Designing a minibinder against the TRM112-like protein

A methionine on a helix near the amino terminus sits at the heart of this site on the multifunctional methyltransferase subunit TRM112-like protein. Around it lie other nonpolar side chains, a helix bearing several charges, and loops near both ends of the chain. The binder is a 65-residue protein with three helices. All structures and outcomes described here are computed predictions, with no experiment behind them.

Target sequence: MKLLTHNMLTSHVRGVRPGGGFPLRIQATEVKVSNVDFNQEFVARMIPKVEWGALVEAAESLGHLSDLPPQLPPEYENNEDFLKKVHHVLLEVEVMEGVLKCPDSGREFPITKGIPNMLLSEEET

Starting binder: QSLREFYIEVFDKAKNEKDVDDMLKKFVDKDSDGKSKSFKKQFQNMAAWLRPILVPFVVHKAAKQ

Modelled complex:
């Protein structure tokens, strides 16, 4: 699971309060770091689609603290050094094994071979 | 539209694999128009990473209805 993917995932377990199923807490047992080709325009375009606070928190929880600021810097689109840091955290850090935990319900979603299983039973929806 | 908002919309509206593919295509196409081949490929790669999570979730939900 890339952190870009983590940033979209929300728990829809029944009884979760509005906004309470996001962000999911990462409990990783295996993390892989790989090289992904850097595209500055792509990373700049993705940043407005990302919940920034959730990305920073996820990166910190995995030990990829790097220099991601708590708030987006002004004019970041032209800051190649900043965009390379975002690229690394967003696309090059991959959780291969672990669980995602709903912060409100405590429901755990397994990650196996880099793929989170977000399936819910009938009783959970 | 954010990634989180897109995921919630798929959860609420998609009823089958085709709906997921159509929604992914719309999400990609809105940002890819007039962009380079490299940019378009990166967006297509993103859609390919999301599909294995979205499709099983939607198909499983639909099978219970």

The binder's first helix lays Leu3 and Tyr7 against that methionine, the target's Met8. Its second helix faces the target's Arg45 and Lys49, and its third runs from the target's Phe42, past Met8, to Leu119. Each variant is made from and compared with the baseline, the best design so far, and its mutations are kept only if it ranks better.

The first variant puts aspartate in place of both Arg4, which lies against the target's Phe22 and Glu51, and Phe27, which touches the target's Lys49. It ranks far worse, and no reliable binding arrangement is predicted. An acid near the target's Glu51 may be repelled, but either mutation could be responsible.

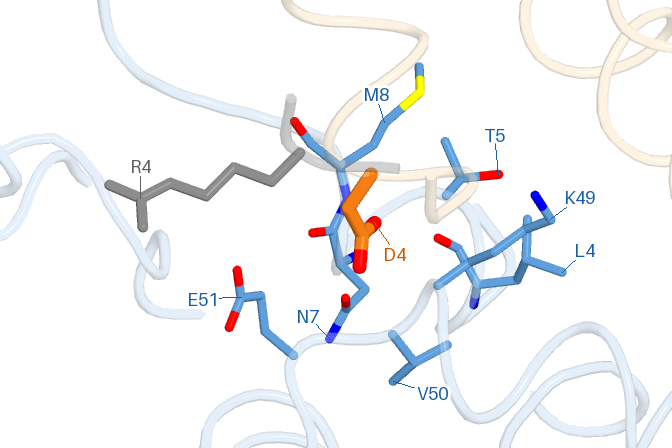
Aspartate (orange) in place of Arg4 (gray), overlaid on the earlier pose, with target residues including Met8 and Glu51 in blue. In every panel, a dashed line is a polar contact in that particular model; the description keeps to bonds found in a majority of the models.

Next come serine in place of Leu3 and tyrosine in place of Arg4. The leucine nestles among the target's Leu4, Met8, Met46 and Lys49, sharing a backbone hydrogen bond with that lysine. The pair ranks far worse. The binder cannot be placed with confidence, so the loss of a nonpolar anchor is only a plausible explanation.

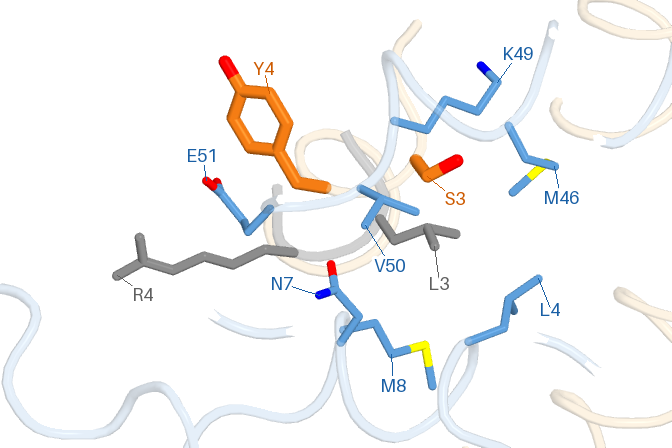
Serine in place of Leu3 and tyrosine in place of Arg4, overlaid on the earlier pose near the target's Met8, Lys49 and Glu51.

Another variant has arginine in place of Phe11, which rests on the target's His12, and histidine in place of Lys64, which touches the target's Glu122. This one ranks better and becomes the baseline. Both contacts persist, and Arg11 adds a hydrogen bond to the backbone of the target's Thr10. Elsewhere, the binder's Ile8, Met46 and Pro52 now reach the target's Thr10, Met8 and Ile115, respectively. A long hydrogen-bond donor should suit an exposed loop backbone, though the credit cannot be divided between the mutations.

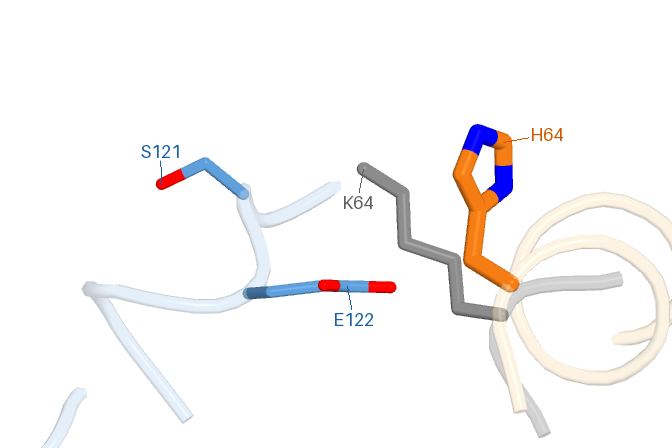
Histidine in place of Lys64, beside the target's Ser121 and Glu122.

Phenylalanine then goes in place of both Leu3, in its niche by the target's Met8, and Pro52, against the target's Ile115. The result ranks far worse. Phe3 keeps the leucine's partners and adds the target's Val50, while Phe52 finds no lasting partner. The binder's Ile8 and Met46 lose their recent contacts, suggesting that one or both rings disturb how the helices sit.

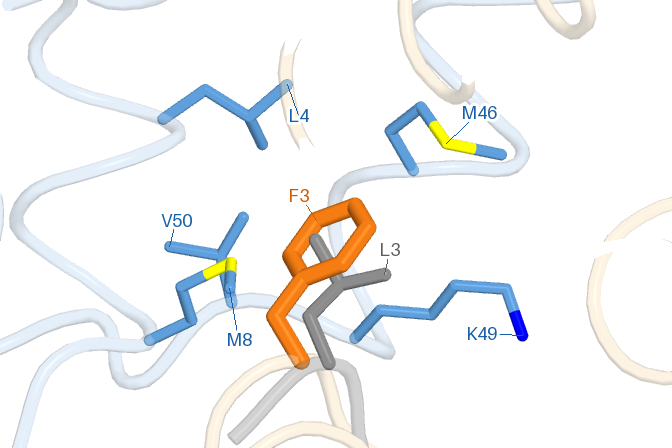
Phenylalanine in place of Leu3, among the target's Leu4, Met8, Met46, Lys49 and Val50.

Lysine in place of Arg11 is paired with glutamine in place of Lys35, a loop residue that forms a salt bridge with the target's Glu41. Together they rank worse. Lys11 still touches the target's His12 but lacks arginine's hydrogen bond to Thr10, and neutral Gln35 cannot keep the bridge. Either polar loss could account for the drop.

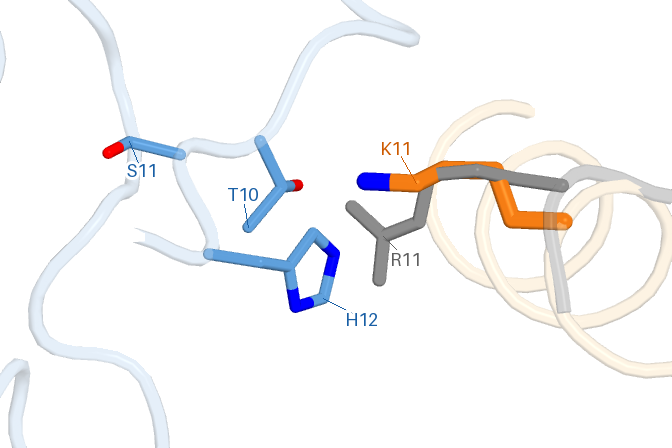
Lysine in place of Arg11, near the target's Thr10, Ser11 and His12.

With phenylalanine in place of His64, which leans on the target's Glu122, the ranking is essentially unchanged, and histidine stays. The new ring touches the target's Ser121 as well as Glu122, but this polar stretch probably offers little to a hydrophobic group.

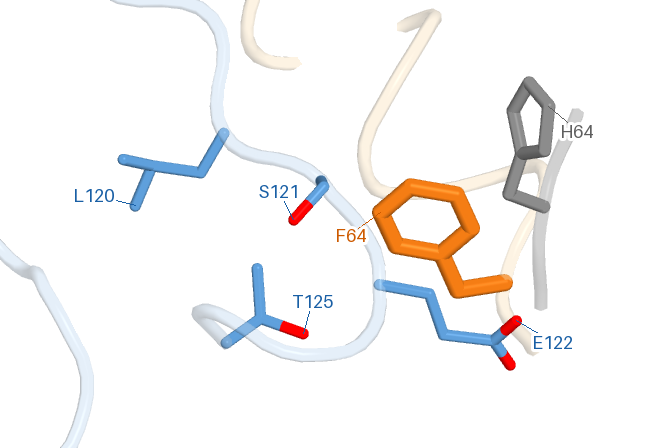
Phenylalanine in place of His64, near the target's Ser121 and Glu122.

The binder's Tyr7 covers the target's Met8 and Leu9. Leucine in its place ranks worse. The smaller side chain reaches only Met8, and the binder's Ile53 also loses touch with the target's Leu9. The broad aromatic ring seems to fill this surface and support the packing around it.

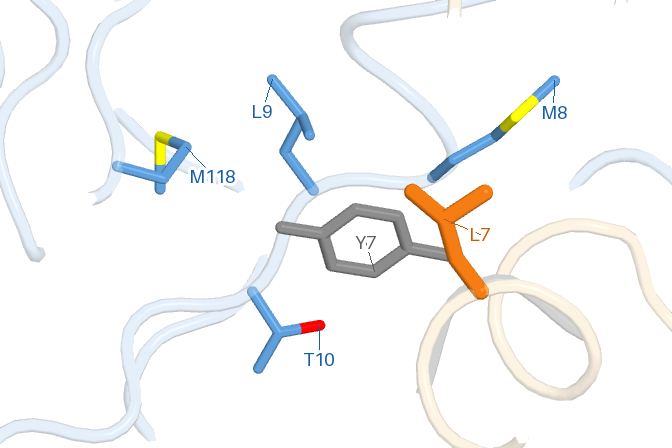
Leucine in place of Tyr7, with the target's Met8, Leu9 and Thr10.

The next variant has arginine in place of Lys35, the partner of the target's Glu41, and phenylalanine in place of the binder's Met46, which lies on the target's Leu4 and Met8. It ranks worse. Arg35 keeps the salt bridge but sits near the target's like-charged Arg45. Phe46 adds contact with the target's own Met46, yet the binder's Pro52 and Phe57 lose contacts farther along the helix. Repulsion, crowding or both may be at work.

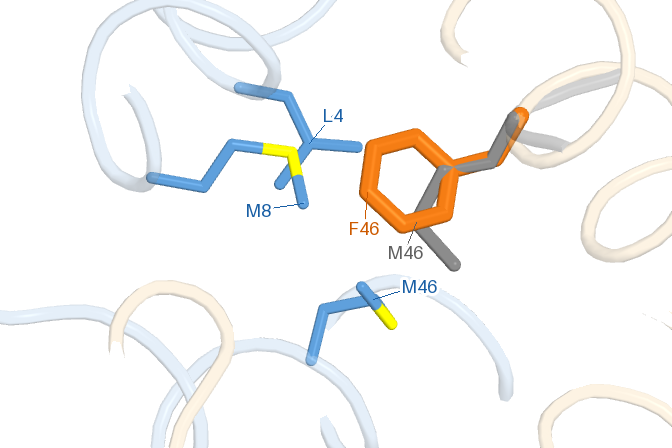
Phenylalanine in place of the binder's Met46, facing the target's Leu4, Met8 and Met46.

Methionine in place of Gln1, which only grazes the target's Lys49, comes with aspartate in place of Ser38, which hydrogen-bonds to the target's Asn39. The variant ranks about level with the baseline and is not kept. Met1 remains peripheral and Asp38 gives up the hydrogen bond, which therefore appears to contribute little.

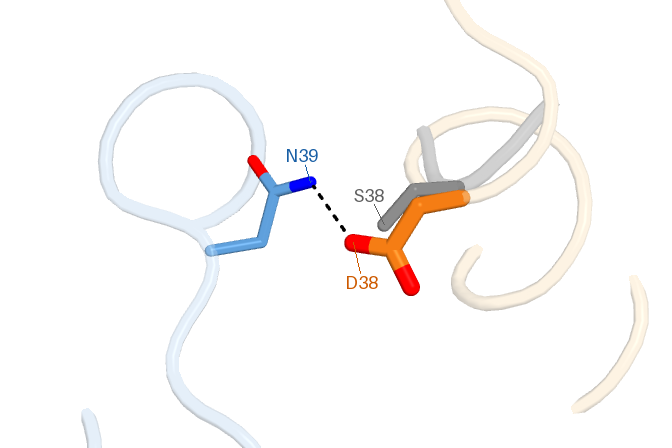
Aspartate in place of Ser38, beside the target's Asn39.

Glutamine in place of Leu3, by the target's Leu4 and Met8, is combined with serine in place of Phe39, whose ring spans the target's Glu41, Phe42 and Arg45. This ranks worse. Gln3 keeps the backbone hydrogen bond but loses the target's Leu4. Ser39 hydrogen-bonds to the target's Asn39 and Glu41 while leaving Phe42 and Arg45, and the binder's Lys35 loses its bridge. The new polar bonds apparently do not repay the lost nonpolar burial.

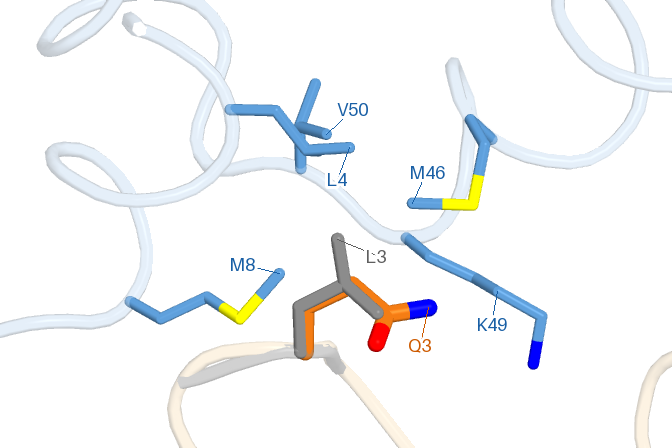
Glutamine in place of Leu3, among the target's Leu4, Met8, Met46 and Lys49.

On its own, histidine in place of Arg4, the neighbor of the target's Phe22 and Glu51, ranks worse. His4 retains Phe22 and gains a hydrogen bond to the target's Thr10, but no longer reaches Glu51. A preference for a long, positive side chain near that acid would fit the aspartate and tyrosine variants too.

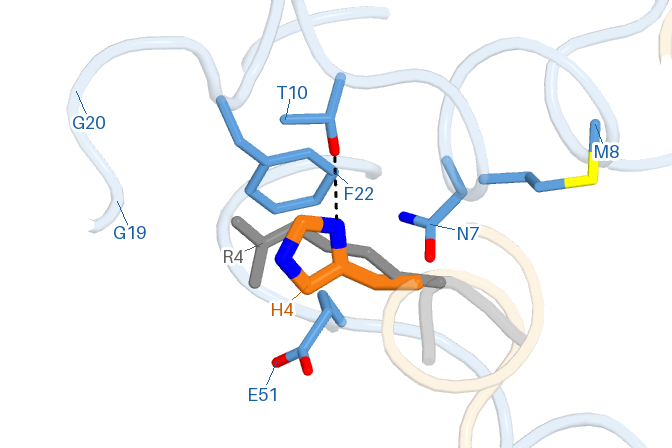
Histidine in place of Arg4, near the target's Thr10, Phe22 and Glu51.

Isoleucine in place of Phe39 and tryptophan in place of Phe43 alter rings that both meet the target's Phe42. The combination ranks worse. Ile39 falls short of the target's Arg45, while Trp43 extends to its Lys49. Salt bridges from the binder's Asp31 to Arg45 and from its Lys35 to the target's Glu41 disappear, so reshaping this aromatic cluster may unsettle the charges at its rim.

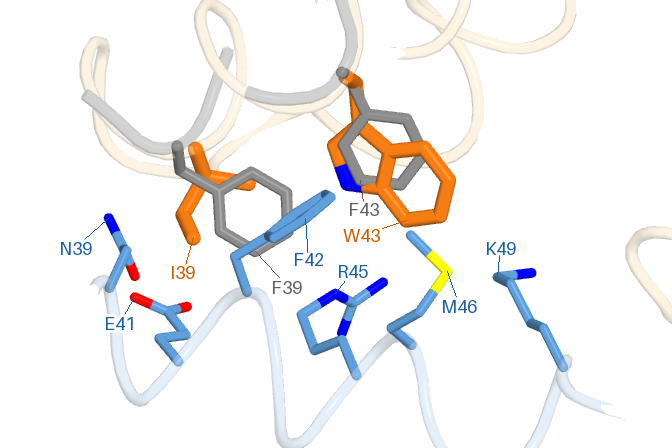
Isoleucine in place of Phe39 and tryptophan in place of Phe43, by the target's Phe42, Arg45 and Met46.

Phenylalanine now goes in place of both His60, on the target's Leu119, and His64, on its Glu122. The variant ranks worse. Phe60 still meets Leu119, while Phe64 only brushes Glu122. Since the mutation at position 64 was neutral alone, suspicion falls on position 60 or the pairing, though the contacts offer no clear reason.

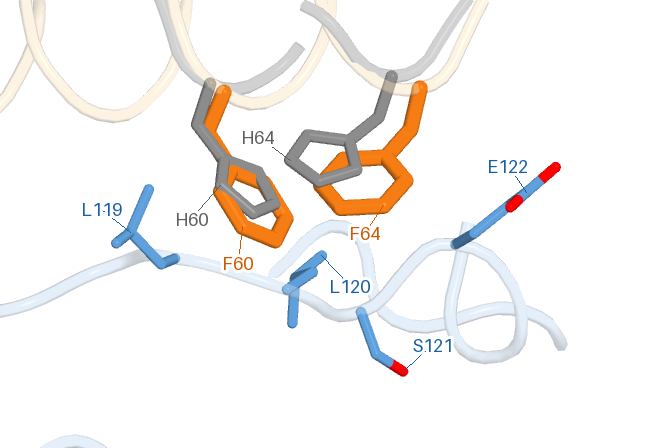
Phenylalanines in place of His60 and His64, along the target's Leu119 to Glu122.

Threonine in place of Ile8, which touches the target's Thr10, accompanies asparagine in place of Lys35, which pairs with the target's Glu41. This also ranks worse. Both new side chains make only glancing contact, and the binder's Asp31 loses its bridge to the target's Arg45. Lost packing and lost charge pairing are both plausible causes.

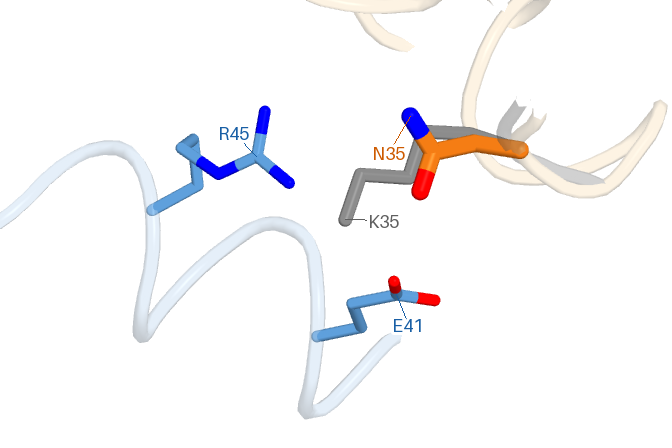
Asparagine in place of Lys35, near the target's Glu41 and Arg45.

Valine in place of the same Ile8 is tried with isoleucine in place of Pro56, which scarcely reaches the target's Leu119. The design ranks worse. Ile56 settles against the target's Asn117 and Leu119, but Val8 nearly loses the target's Thr10, and the binder's Ile53 parts from the target's Leu9 and Met118. Contact gained at the edge may come at the expense of more central packing.

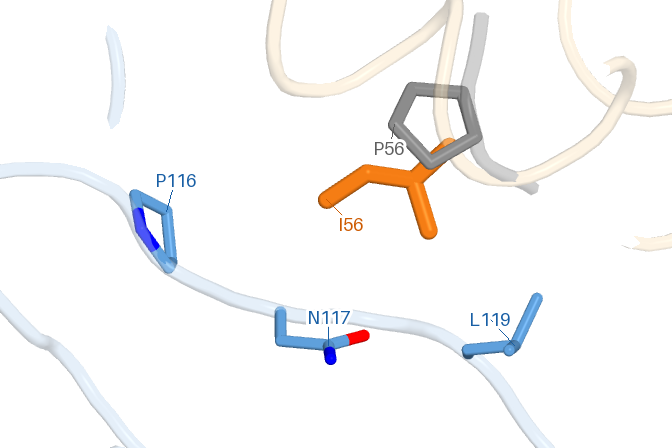
Isoleucine in place of Pro56, by the target's Pro116, Asn117 and Leu119.

The binder's Trp49 lies against the target's Lys2 and Leu91. Aspartate in its place ranks better and joins the baseline. Asp49 gives up Leu91 and forms a salt bridge with Lys2, while the binder's Arg11 gains a hydrogen bond to the target's His12. As the only mutation, aspartate earns the credit, probably because matching the lysine's charge is worth more than covering it with a large ring.

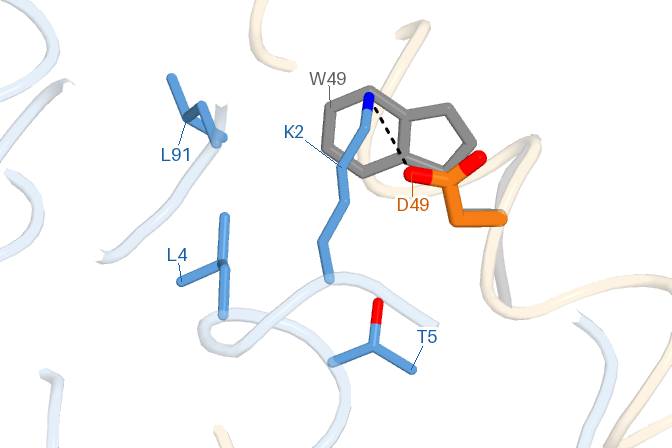
Aspartate in place of Trp49, near the target's Lys2 and Leu91.

Glycine in place of Gln42 removes a side chain that touches the target's Phe42 and hydrogen-bonds to the backbone of its Asp37. The ranking hardly moves, so glutamine remains. Gly42 makes almost no contact, while the binder's Arg4 gains a salt bridge with the target's Glu51. Either the glutamine adds little or changes elsewhere offset its loss.

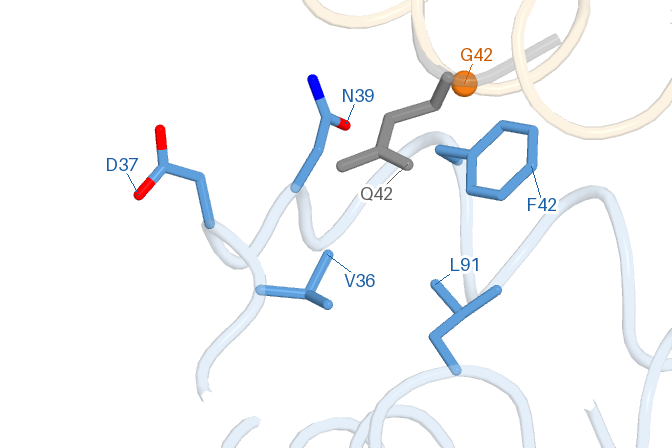
Glycine in place of Gln42, near the target's Asp37 and Phe42.

Glutamate in place of Asp31, which at this stage bridges only to the target's Lys49, comes with isoleucine in place of Phe57, which rests on the target's Met118 and Leu119. The pair ranks better, and both are carried forward. Glu31 bridges to the target's Arg45 as well as Lys49, while Ile57 keeps only Met118. The longer acid may span the basic pair more easily, but the smaller residue at position 57 could also be what helps.

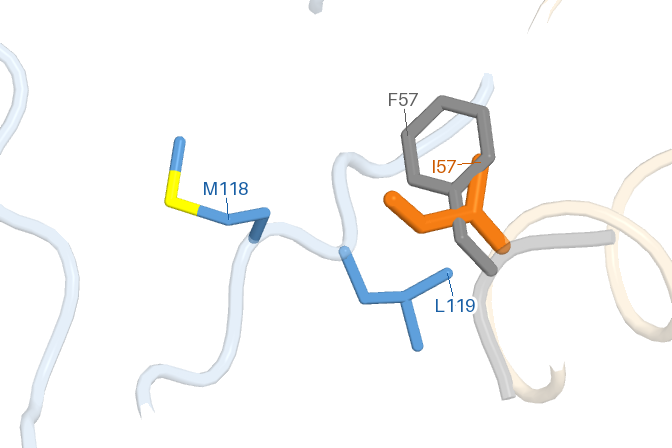
Isoleucine in place of Phe57, beside the target's Met118 and Leu119.

Asparagine in place of that bridging Glu31, with valine in place of Ile57 on the target's Met118, ranks about the same, and the baseline stands. Asn31 trades the salt bridges for a hydrogen bond to the target's Lys49, and Val57 touches both Met118 and Leu119. The changes may cancel, or the bridges may matter less than they appear to.

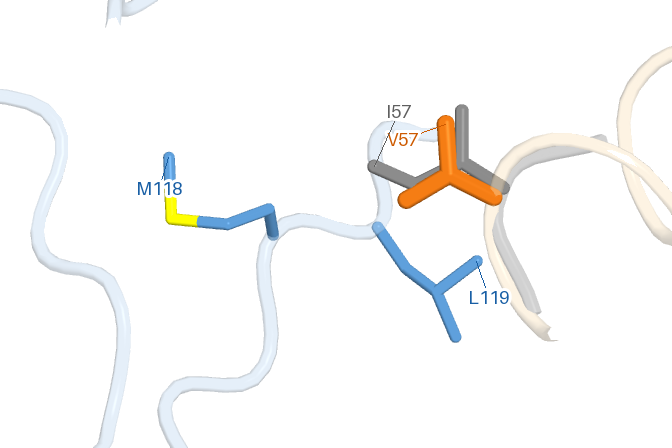
Valine in place of Ile57, beside the target's Met118 and Leu119.

The best design overall therefore carries arginine in place of Phe11, glutamate in place of Asp31, aspartate in place of Trp49, isoleucine in place of Phe57 and histidine in place of Lys64. It ranks far better than the start, and its interface is predicted with confidence.

Final binder: QSLREFYIEVRDKAKNEKDVDDMLKKFVDKESDGKSKSFKKQFQNMAADLRPILVPIVVHKAAHQ

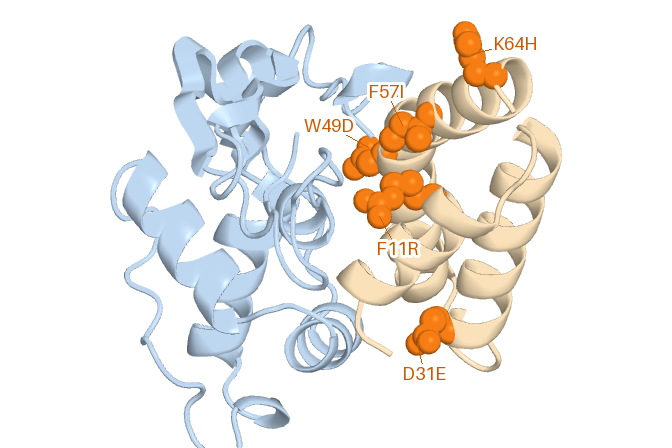
The final complex, with the target in pale blue, the binder in pale orange and the side chains that differ from the start as orange spheres.

The predictions favor a binder that fits closely over the target's Met8 and Phe42, using Leu3 and an aromatic Tyr7 from its first helix and Phe39, Phe43 and Met46 from its third. The binder's Leu50 and Ile53 extend this nonpolar surface, though neither is varied. Around that core, they favor complementary polar groups: Arg4 toward the target's Phe22 and Glu51, Arg11 at the backbone of its Thr10, Lys35 at its Glu41 and, most clearly, Asp49 at its Lys2. Glutamate at binder position 31 with isoleucine at 57 does about as well as asparagine with valine, and histidine appears preferable to phenylalanine at 60. Binder positions 1, 38, 42 and 64 tolerate the changes tried.

The predictions argue against shortening the binder's Arg4 or Tyr7. With less certainty, because the mutations come in pairs, they also argue against replacing its Lys35 or Ile8, making the core polar, or crowding it with larger rings, even when the new side chain touches more of the target.